# Changing a nanobody's interface with YtxJ

The target is the bacillithiol system redox-active protein YtxJ from a Flavobacteriaceae bacterium, possibly a single domain of it.

Target sequence: MGLFDIFSKNEASTYKWNFIESTEALSFVIEQSENKTVVLVKHSTRCGISASVLRKLEAKIAEIEYPDHLFCMIKVIENREVSNEVVSRFGVQHESPQLLVLKNKAVQRHGSHYDVLTIDF

The site combines a largely charged helical stretch, from Arg55 to Glu63, with the segment from Ser112 to Asp120, which includes the hydrophobic side chains of Tyr114 and Leu117. The binder is a 119-residue nanobody.

Starting sequence: QVQLAETGGGLVQPGGARTLSCAASESISSMIMMGWYRQAPGKPRELVAEIFSGDFKYYGDSLKGRFTISRDNAANTVNLQMNNLAPEDTALYYCNALLKVDSDYIQYWGQGTQVTVSS

The two are predicted to dock like this:
């Protein structure tokens, strides 16, 4: 049992982050956007603004239930290849924190930094 | 340059209520966020409440559901309703706003309005 597995197993949340750690996982989530609204979040584990925005975003997600949504996270330092693939796939300039709303394999809207908290999904 | 003007401060009895209002010199609909902070003597400034474009509201941990932030677009104000006030709520209350200009985020502050809860 790895240390990361211990700390990552917080259950009983009203929402669940799906961590995207490979380009194959990214491709799968993009396919899922034909049936669900995908909220894809880029987060930097070494950035105070990203941590603050993420905490507030989590509070926002917790306000209501999202049964037809898939919440996904890319840790951009740990998974740079995945973060770069998002740029290649969608043409959205990389920023962190960043939120992209995907439907039908396309970005419907996106925002970065403090704008993340203004985006409807 | 955005100017923010707070009103509604003053002396209030324990258990009382008060509404603070923050008027802005620019349209509040153009702000990323407007909010309220407070500072009691000898303490660091702390977050009370924020309201973001799209009406997401975020509250400081110490408020225990007693405070409500709201936006009045017609009056061009952001308001803080404070209920069940206690002496520990005594502080100088500041309005702030966050505006995005090009790729920069610029924060503006009001002068503050004093709320004093008598002991």
């Amino acid at each position: 049992m790895g240390l990361f597995d211990i700390f990552s197993k917080n259950e009983a949340s009203t929402y669940k982050w799906n961590f995207i750690e490979s380009t194959e996982a990214l491709s799968f989530v993009i396919e899922q956007s034909e049936n669900k609204t995908v909220v894809l979040v880029k987060h930097s584990t070494r950035c105070g603004i990203s941590a603050s925005v993420l905490r507030k975003l989590e509070a926002k997600i917790a306000e209501i239930e999202y049964p037809d949504h898939l919440f996904c996270m890319i840790k951009v330092i740990e998974n740079r290849e995945v973060s770069n693939e998002v740029v290649s796939r969608f043409g959205v300039q990389h920023e962190s924190p960043q939120l992209l709303v995907l439907k039908n394999k396309a970005v419907q809207r996106h925002g970065s930094h403090y704008d993340v908290l203004t985006i409807d999904f | 340059q955005v100017q923010l003007a707070e009103t509604g401060g003053g002396l209030v009895q324990p258990g009382g209520a008060r509404t603070l209002s923050c008027a802005a010199s620019e349209s509040i609909s153009s702000m990323i966020m407007m909010g309220w902070y407070r500072q009691a003597p000898g303490k660091p400034r702390e977050l009370v409440a924020e309201i973001f474009s799209g009406d997401f509201k975020y509250y400081g941990d110490s408020l225990k559901g007693r405070f409500t932030i709201s936006r009045d677009n017609a009056a061009n104000t952001v308001n803080l309703q404070m209920n069940n006030l206690a002496p520990e709520d005594t502080a100088l209350y500041y309005c702030n706003a966050l505006l995005k200009v090009d790729s920069d985020y610029i924060q503006y502050w009001g002068q503050g309005t004093q709320v004093t809860v008598s002991s």

Residues are numbered sequentially along each chain, without an antibody numbering scheme. All structures and binding outcomes here come from computation, not measurement. Each mutant is made from the best design so far and compared with it, and every change is in the nanobody.

## Lys57Glu + Tyr105Glu

This mutant is predicted to bind far worse, and no reliable complex emerges. In CDR2, Lys57 only grazes target Glu63. In CDR3, Tyr105 packs against target His113 and Tyr114 and hydrogen-bonds to Asp115 and the Ser112 backbone. Both new glutamates sit near acidic target residues, so repulsion may compound the loss of the ring.

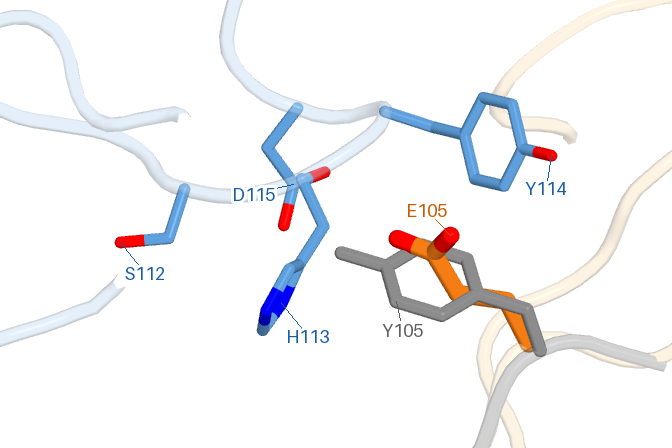
Tyr105Glu on the earlier design's pose beside target Ser112, His113, Tyr114 and Asp115, with the old side chain gray, the new one orange and target residues blue. Only one of the repeated predictions is pictured each time, with dashes for its possible hydrogen bonds; a bond that most other predictions lack is treated as absent in the text.

## Ile32Leu + Phe56Leu

Predicted affinity decreases sharply, leaving no dependable pose. Ile32 in CDR1 rests on target Tyr114, while Phe56 in CDR2 lies against target Lys56, Lys60, Glu63 and Leu117. Both positions stay hydrophobic, which suggests that shape matters too.

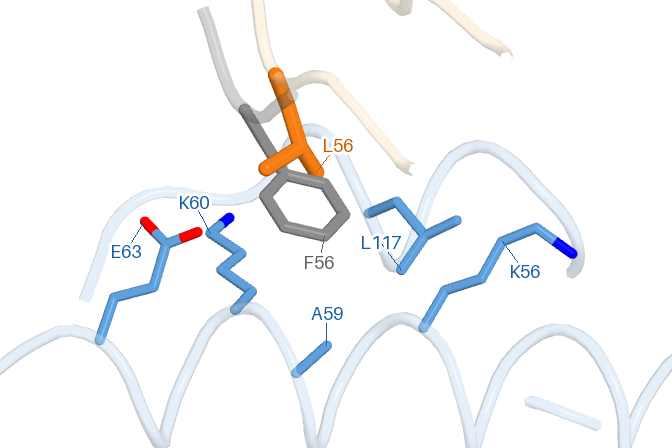
Phe56Leu with target Lys56, Ala59, Lys60, Glu63 and Leu117.

## Ser53Thr + Tyr58Arg

The result is a large predicted loss, with the binder's placement uncertain. In CDR2, Ser53 touches target Thr118, and Tyr58 packs against target Lys56 and Ala59. Threonine adds only a methyl group, whereas arginine brings positive charge to an already basic stretch, making it the likelier cause.

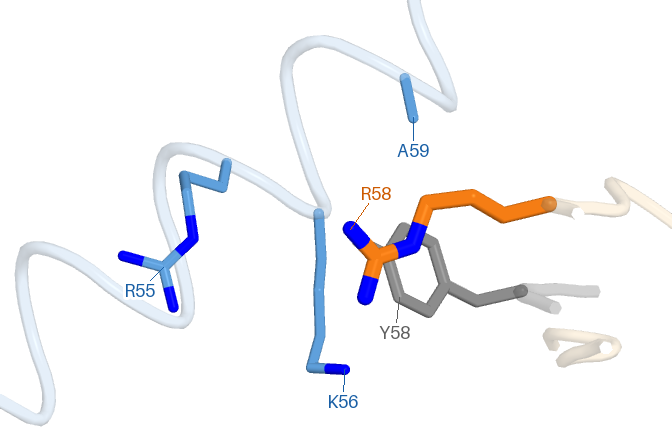
Tyr58Arg with target Arg55, Lys56 and Ala59.

## Ser53Arg + Gln107Lys

This mutant is predicted to bind better and becomes the best design so far. Arg53 packs against target Thr118, as serine did, and CDR3 position 107 makes no consistent target contact before or after. Added positive charge may suit nearby target Asp115, but the contacts at these positions do not explain the gain. In this model, the binder's Tyr58 also hydrogen-bonds to target Arg55. Both changes carry forward.

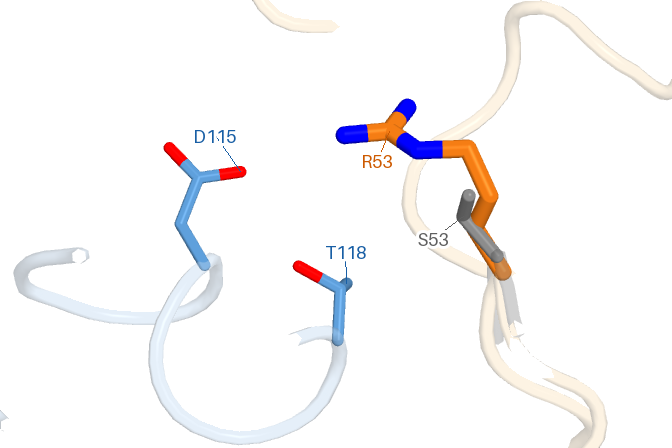
Ser53Arg with target Asp115 and Thr118.

## Phe56Leu + Tyr58Phe

Predicted affinity decreases steeply, and the model settles on no clear pose. Phenylalanine at 58 keeps the ring but lacks a hydroxyl for bonding to target Arg55. Leucine at 56 offers less surface to the neighboring target lysines. Either change could be responsible.

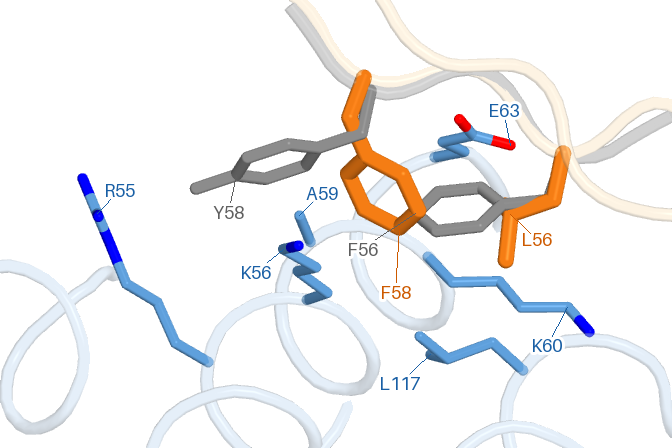
Phe56Leu + Tyr58Phe on the earlier design's pose, with target Arg55, Lys56, Ala59, Lys60, Glu63 and Leu117.

## Tyr58Arg + Tyr105Gly

A large predicted loss follows, without a trustworthy complex. These tyrosines supply packing and hydrogen bonds on both parts of the site. Arginine may be repelled by target Arg55 and Lys56, and glycine has no side chain to lay against target His113 and Tyr114.

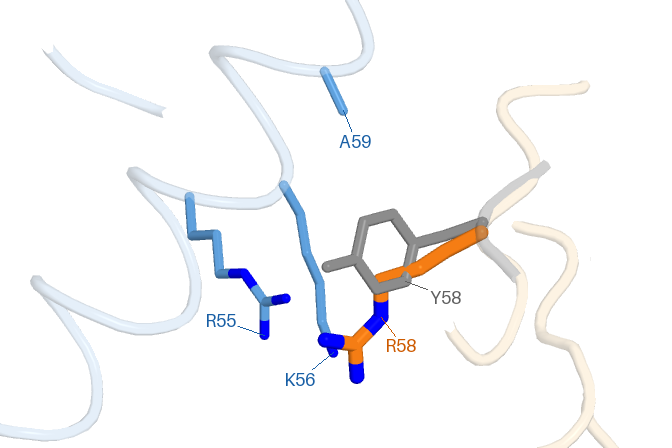
Tyr58Arg on the earlier design's pose, with target Arg55, Lys56 and Ala59.

## Ile32Lys + Arg53Asn

The mutant is predicted to bind much worse and cannot be placed with confidence. Lysine puts a charge where isoleucine meets the ring of target Tyr114, which may be costly to bury. Asparagine shortens and neutralizes the side chain at target Thr118.

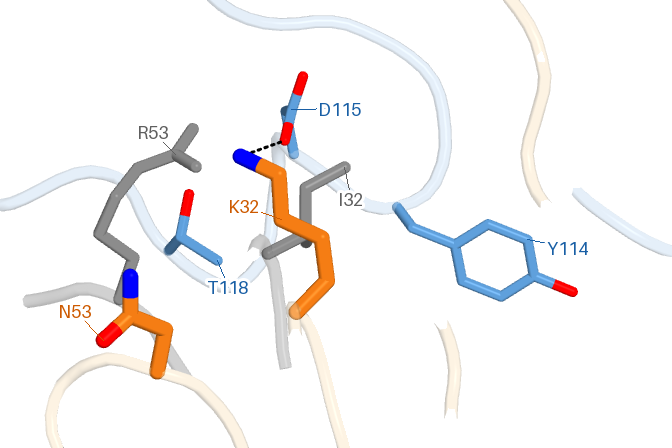
Ile32Lys + Arg53Asn with target Tyr114, Asp115 and Thr118.

## Arg53Gln + Phe56Gln

Predicted affinity decreases greatly, and the pose is unresolved. Position 53 gives up its charge beside target Thr118. At 56, a flexible amide is probably a poor substitute for a flat ring against target Leu117 and the hydrocarbon stems of Lys56 and Lys60.

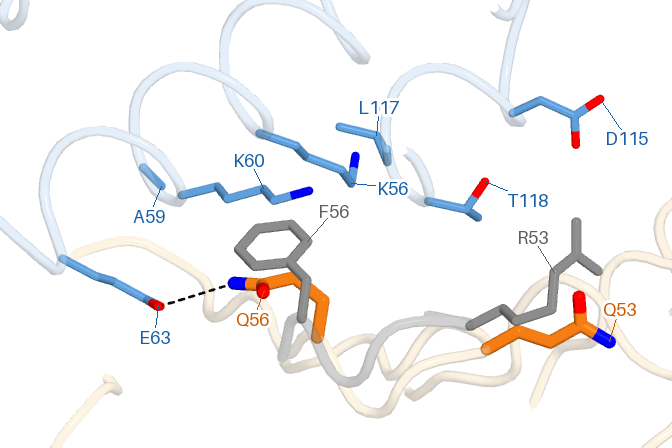
Arg53Gln + Phe56Gln with target Lys56, Ala59, Lys60, Glu63, Asp115, Leu117 and Thr118.

## Phe56Leu + Leu98Phe

This pair gives a large predicted loss and no reliable pose. Leu98 in CDR3 packs against target Tyr114, where phenylalanine might be too bulky. However, Phe56Leu has already featured in other large losses, so little can be concluded about position 98.

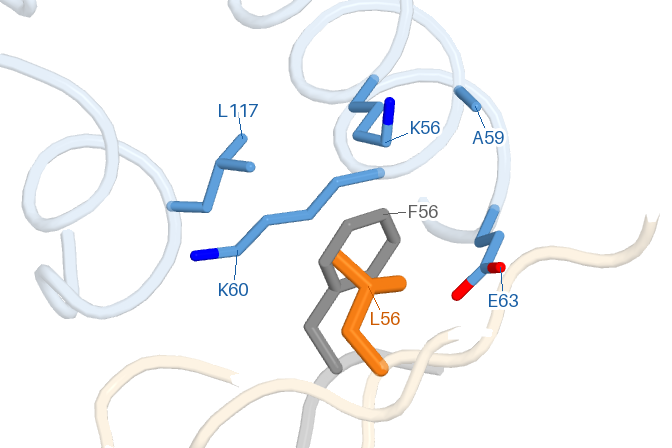
Phe56Leu with target Lys56, Ala59, Lys60, Glu63 and Leu117.

## Ile32Asn + Phe52Leu

The mutant is predicted to bind far worse, with no convincing arrangement of the chains. Ile32 meets target Tyr114, and Phe52 in CDR2 meets target Leu117. One replacement is polar and the other smaller, so together they plausibly leave this hydrophobic patch poorly covered.

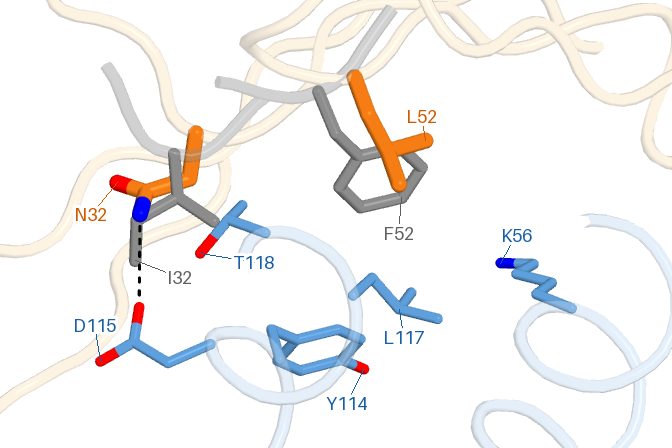
Ile32Asn + Phe52Leu with target Lys56, Tyr114, Asp115, Leu117 and Thr118.

## Phe56Val + Tyr58Lys

Predicted affinity decreases heavily, leaving the pose in doubt. Both rings that flank target Lys56 are removed. Valine is probably too short to span the surface phenylalanine covers, and lysine faces like charges on target Arg55 and Lys56.

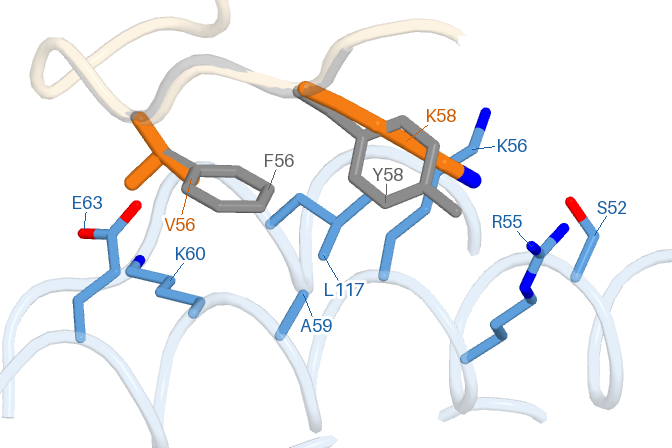
Phe56Val + Tyr58Lys on the earlier design's pose, with target Ser52, Arg55, Lys56, Ala59, Lys60, Glu63 and Leu117.

## Tyr58Gln + Leu98Ser

The predicted loss is large, and no dependable complex forms in the model. Glutamine can hydrogen-bond but lacks tyrosine's broad face for target Lys56 and Ala59. Serine removes most of the hydrocarbon that Leu98 presents to target Tyr114.

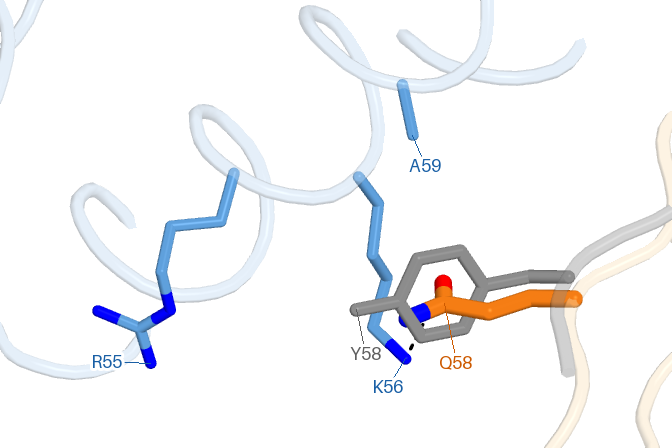
Tyr58Gln with target Arg55, Lys56 and Ala59.

## Phe56Gln + Tyr58Ile

This mutant is predicted to bind much worse, and its position on the target is unclear. Isoleucine is uncharged but cannot reproduce Tyr58's hydrogen bond to target Arg55, while glutamine removes the ring beside target Lys60. Lost aromatic packing is a plausible cause.

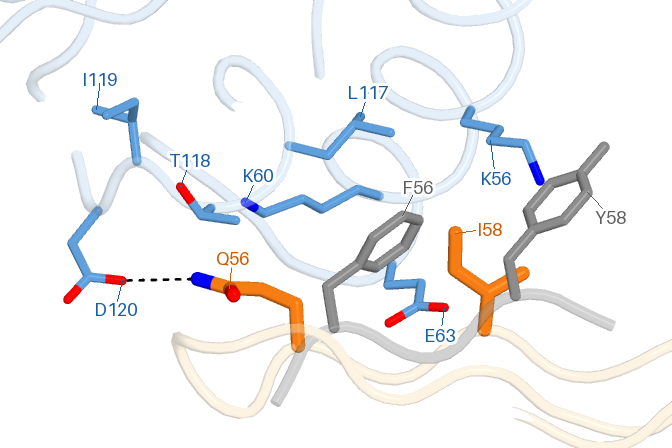
Phe56Gln + Tyr58Ile with target Lys56, Lys60, Glu63, Leu117, Thr118, Ile119 and Asp120.

## Ile32Val + Phe52Trp

Predicted affinity increases, making this the best design so far. Where Phe52 packs only against target Leu117, the larger Trp52 also reaches target Tyr114. Val32 gives up isoleucine's firm contact with that tyrosine and merely brushes target Tyr114, Asp115 and Thr118. The smaller residue may make room for the larger one, although neither change is tested alone. Both carry forward.

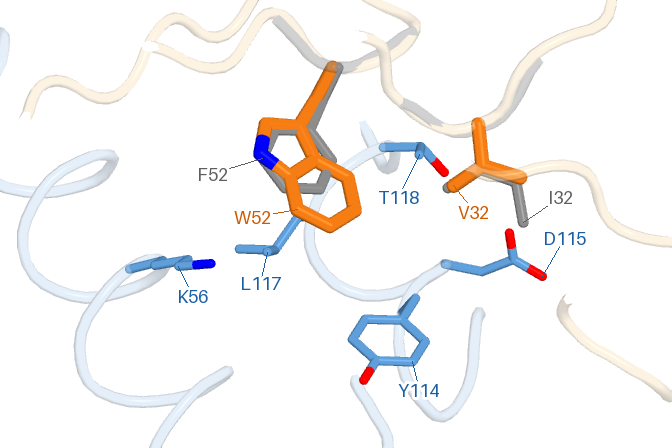
Ile32Val + Phe52Trp with target Lys56, Tyr114, Asp115, Leu117 and Thr118.

## Glu50Gln + Phe56Tyr

The mutant is predicted to bind worse, though it retains a defined pose. Glu50 in CDR2 forms a salt bridge with target Lys56, which neutral Gln50 hardly contacts. Tyr56 still packs against target Lys56, Lys60 and Glu63 and adds hydrogen bonds to the backbone of both lysines, but it loses target Leu117. The new bonds apparently do not repay the lost salt bridge and packing.

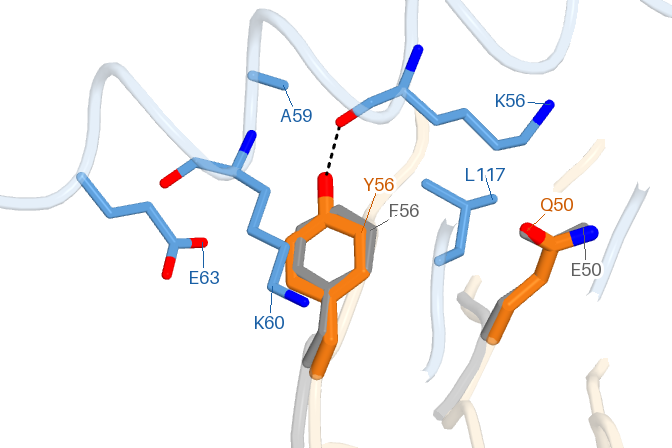
Glu50Gln + Phe56Tyr with target Lys56, Ala59, Lys60, Glu63 and Leu117.

## Glu50Trp + Arg53Asn

A large predicted loss results, with no credible pose. Tryptophan cannot form the salt bridge to target Lys56, and its bulk may crowd the interface. Asparagine also removes the long, charged side chain at target Thr118, so the effects cannot be separated.

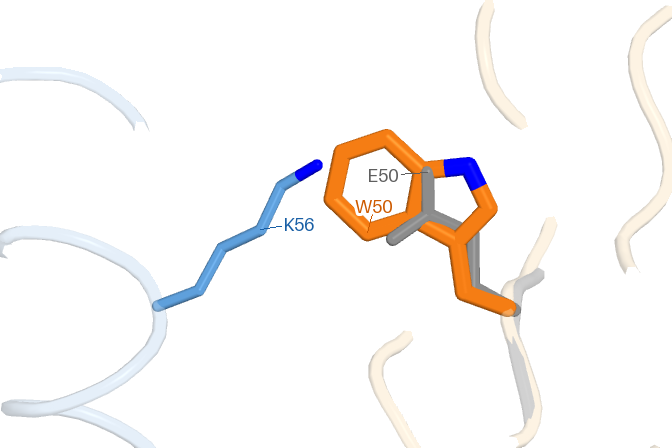
Glu50Trp on the earlier design's pose, with target Lys56.

## Val32Ala + Trp52Phe

Predicted affinity decreases sharply, although the complex can still be modelled. Phe52 keeps target Leu117 but no longer reaches Tyr114, and Ala32 only skims target Thr118. The binder's Tyr105 gains a hydrogen bond to the backbone of target Asp115. Earlier designs pair Phe52 with Ile32, which does pack against target Tyr114, so the likely problem is that neither position now covers that ring.

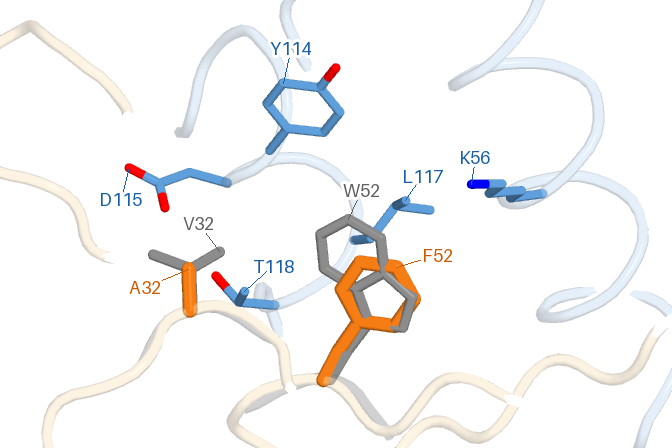
Val32Ala + Trp52Phe with target Lys56, Tyr114, Asp115, Leu117 and Thr118.

## Arg53Lys + Tyr58Arg

This mutant is predicted to bind far worse and yields no reliable pose. Lysine preserves the positive charge near target Thr118. Arginine at 58 is the more drastic change, removing the ring from target Lys56 and Ala59 and setting a like charge beside target Arg55.

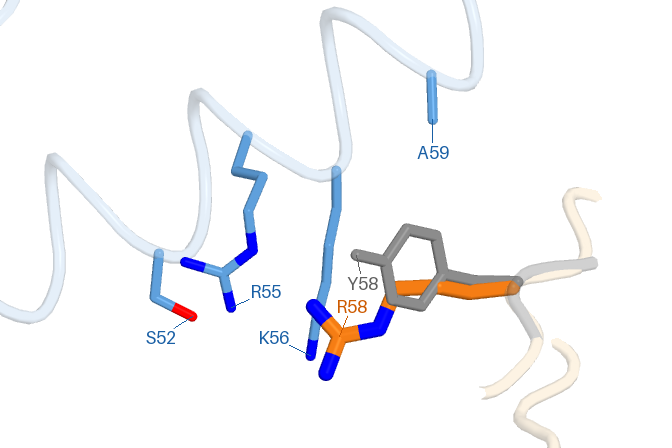
Tyr58Arg on the earlier design's pose, with target Ser52, Arg55, Lys56 and Ala59.

## The resulting design

The best design overall carries Ile32Val + Phe52Trp + Ser53Arg + Gln107Lys. It is predicted to bind better than the starting nanobody, with a confidently modelled interface.

Final sequence: QVQLAETGGGLVQPGGARTLSCAASESISSMVMMGWYRQAPGKPRELVAEIWRGDFKYYGDSLKGRFTISRDNAANTVNLQMNNLAPEDTALYYCNALLKVDSDYIKYWGQGTQVTVSS

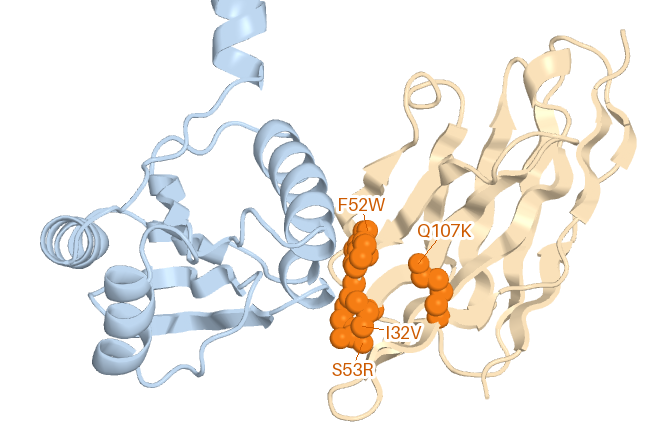
The final complex, with the target pale blue, the binder pale orange and side chains that differ from the start as orange spheres.

## What the predictions favor

Along the target's Arg55 to Glu63 stretch, the predictions favor an acid and aromatic rings in CDR2. Glu50 pairs with target Lys56, Phe56 packs against the long charged side chains and target Leu117, and Tyr58 combines packing with a hydrogen bond to target Arg55.

Around target Tyr114, they favor hydrophobic cover from Leu98 and from Trp52, partnered by the smaller Val32. Tyr105 supplies both packing and hydrogen bonds, Lys100 forms a salt bridge with target Asp115, and Arg53 rests on target Thr118. Lys107 is retained without a steady contact.

Avoid non-aromatic residues at binder position 56, replacing either Tyr58 or Tyr105, removing the charge of Glu50, putting polar residues at 32, and shrinking 32 and 52 together. Because every mutant combines changes, these preferences are inferred from recurring patterns and remain uncertain for any single position.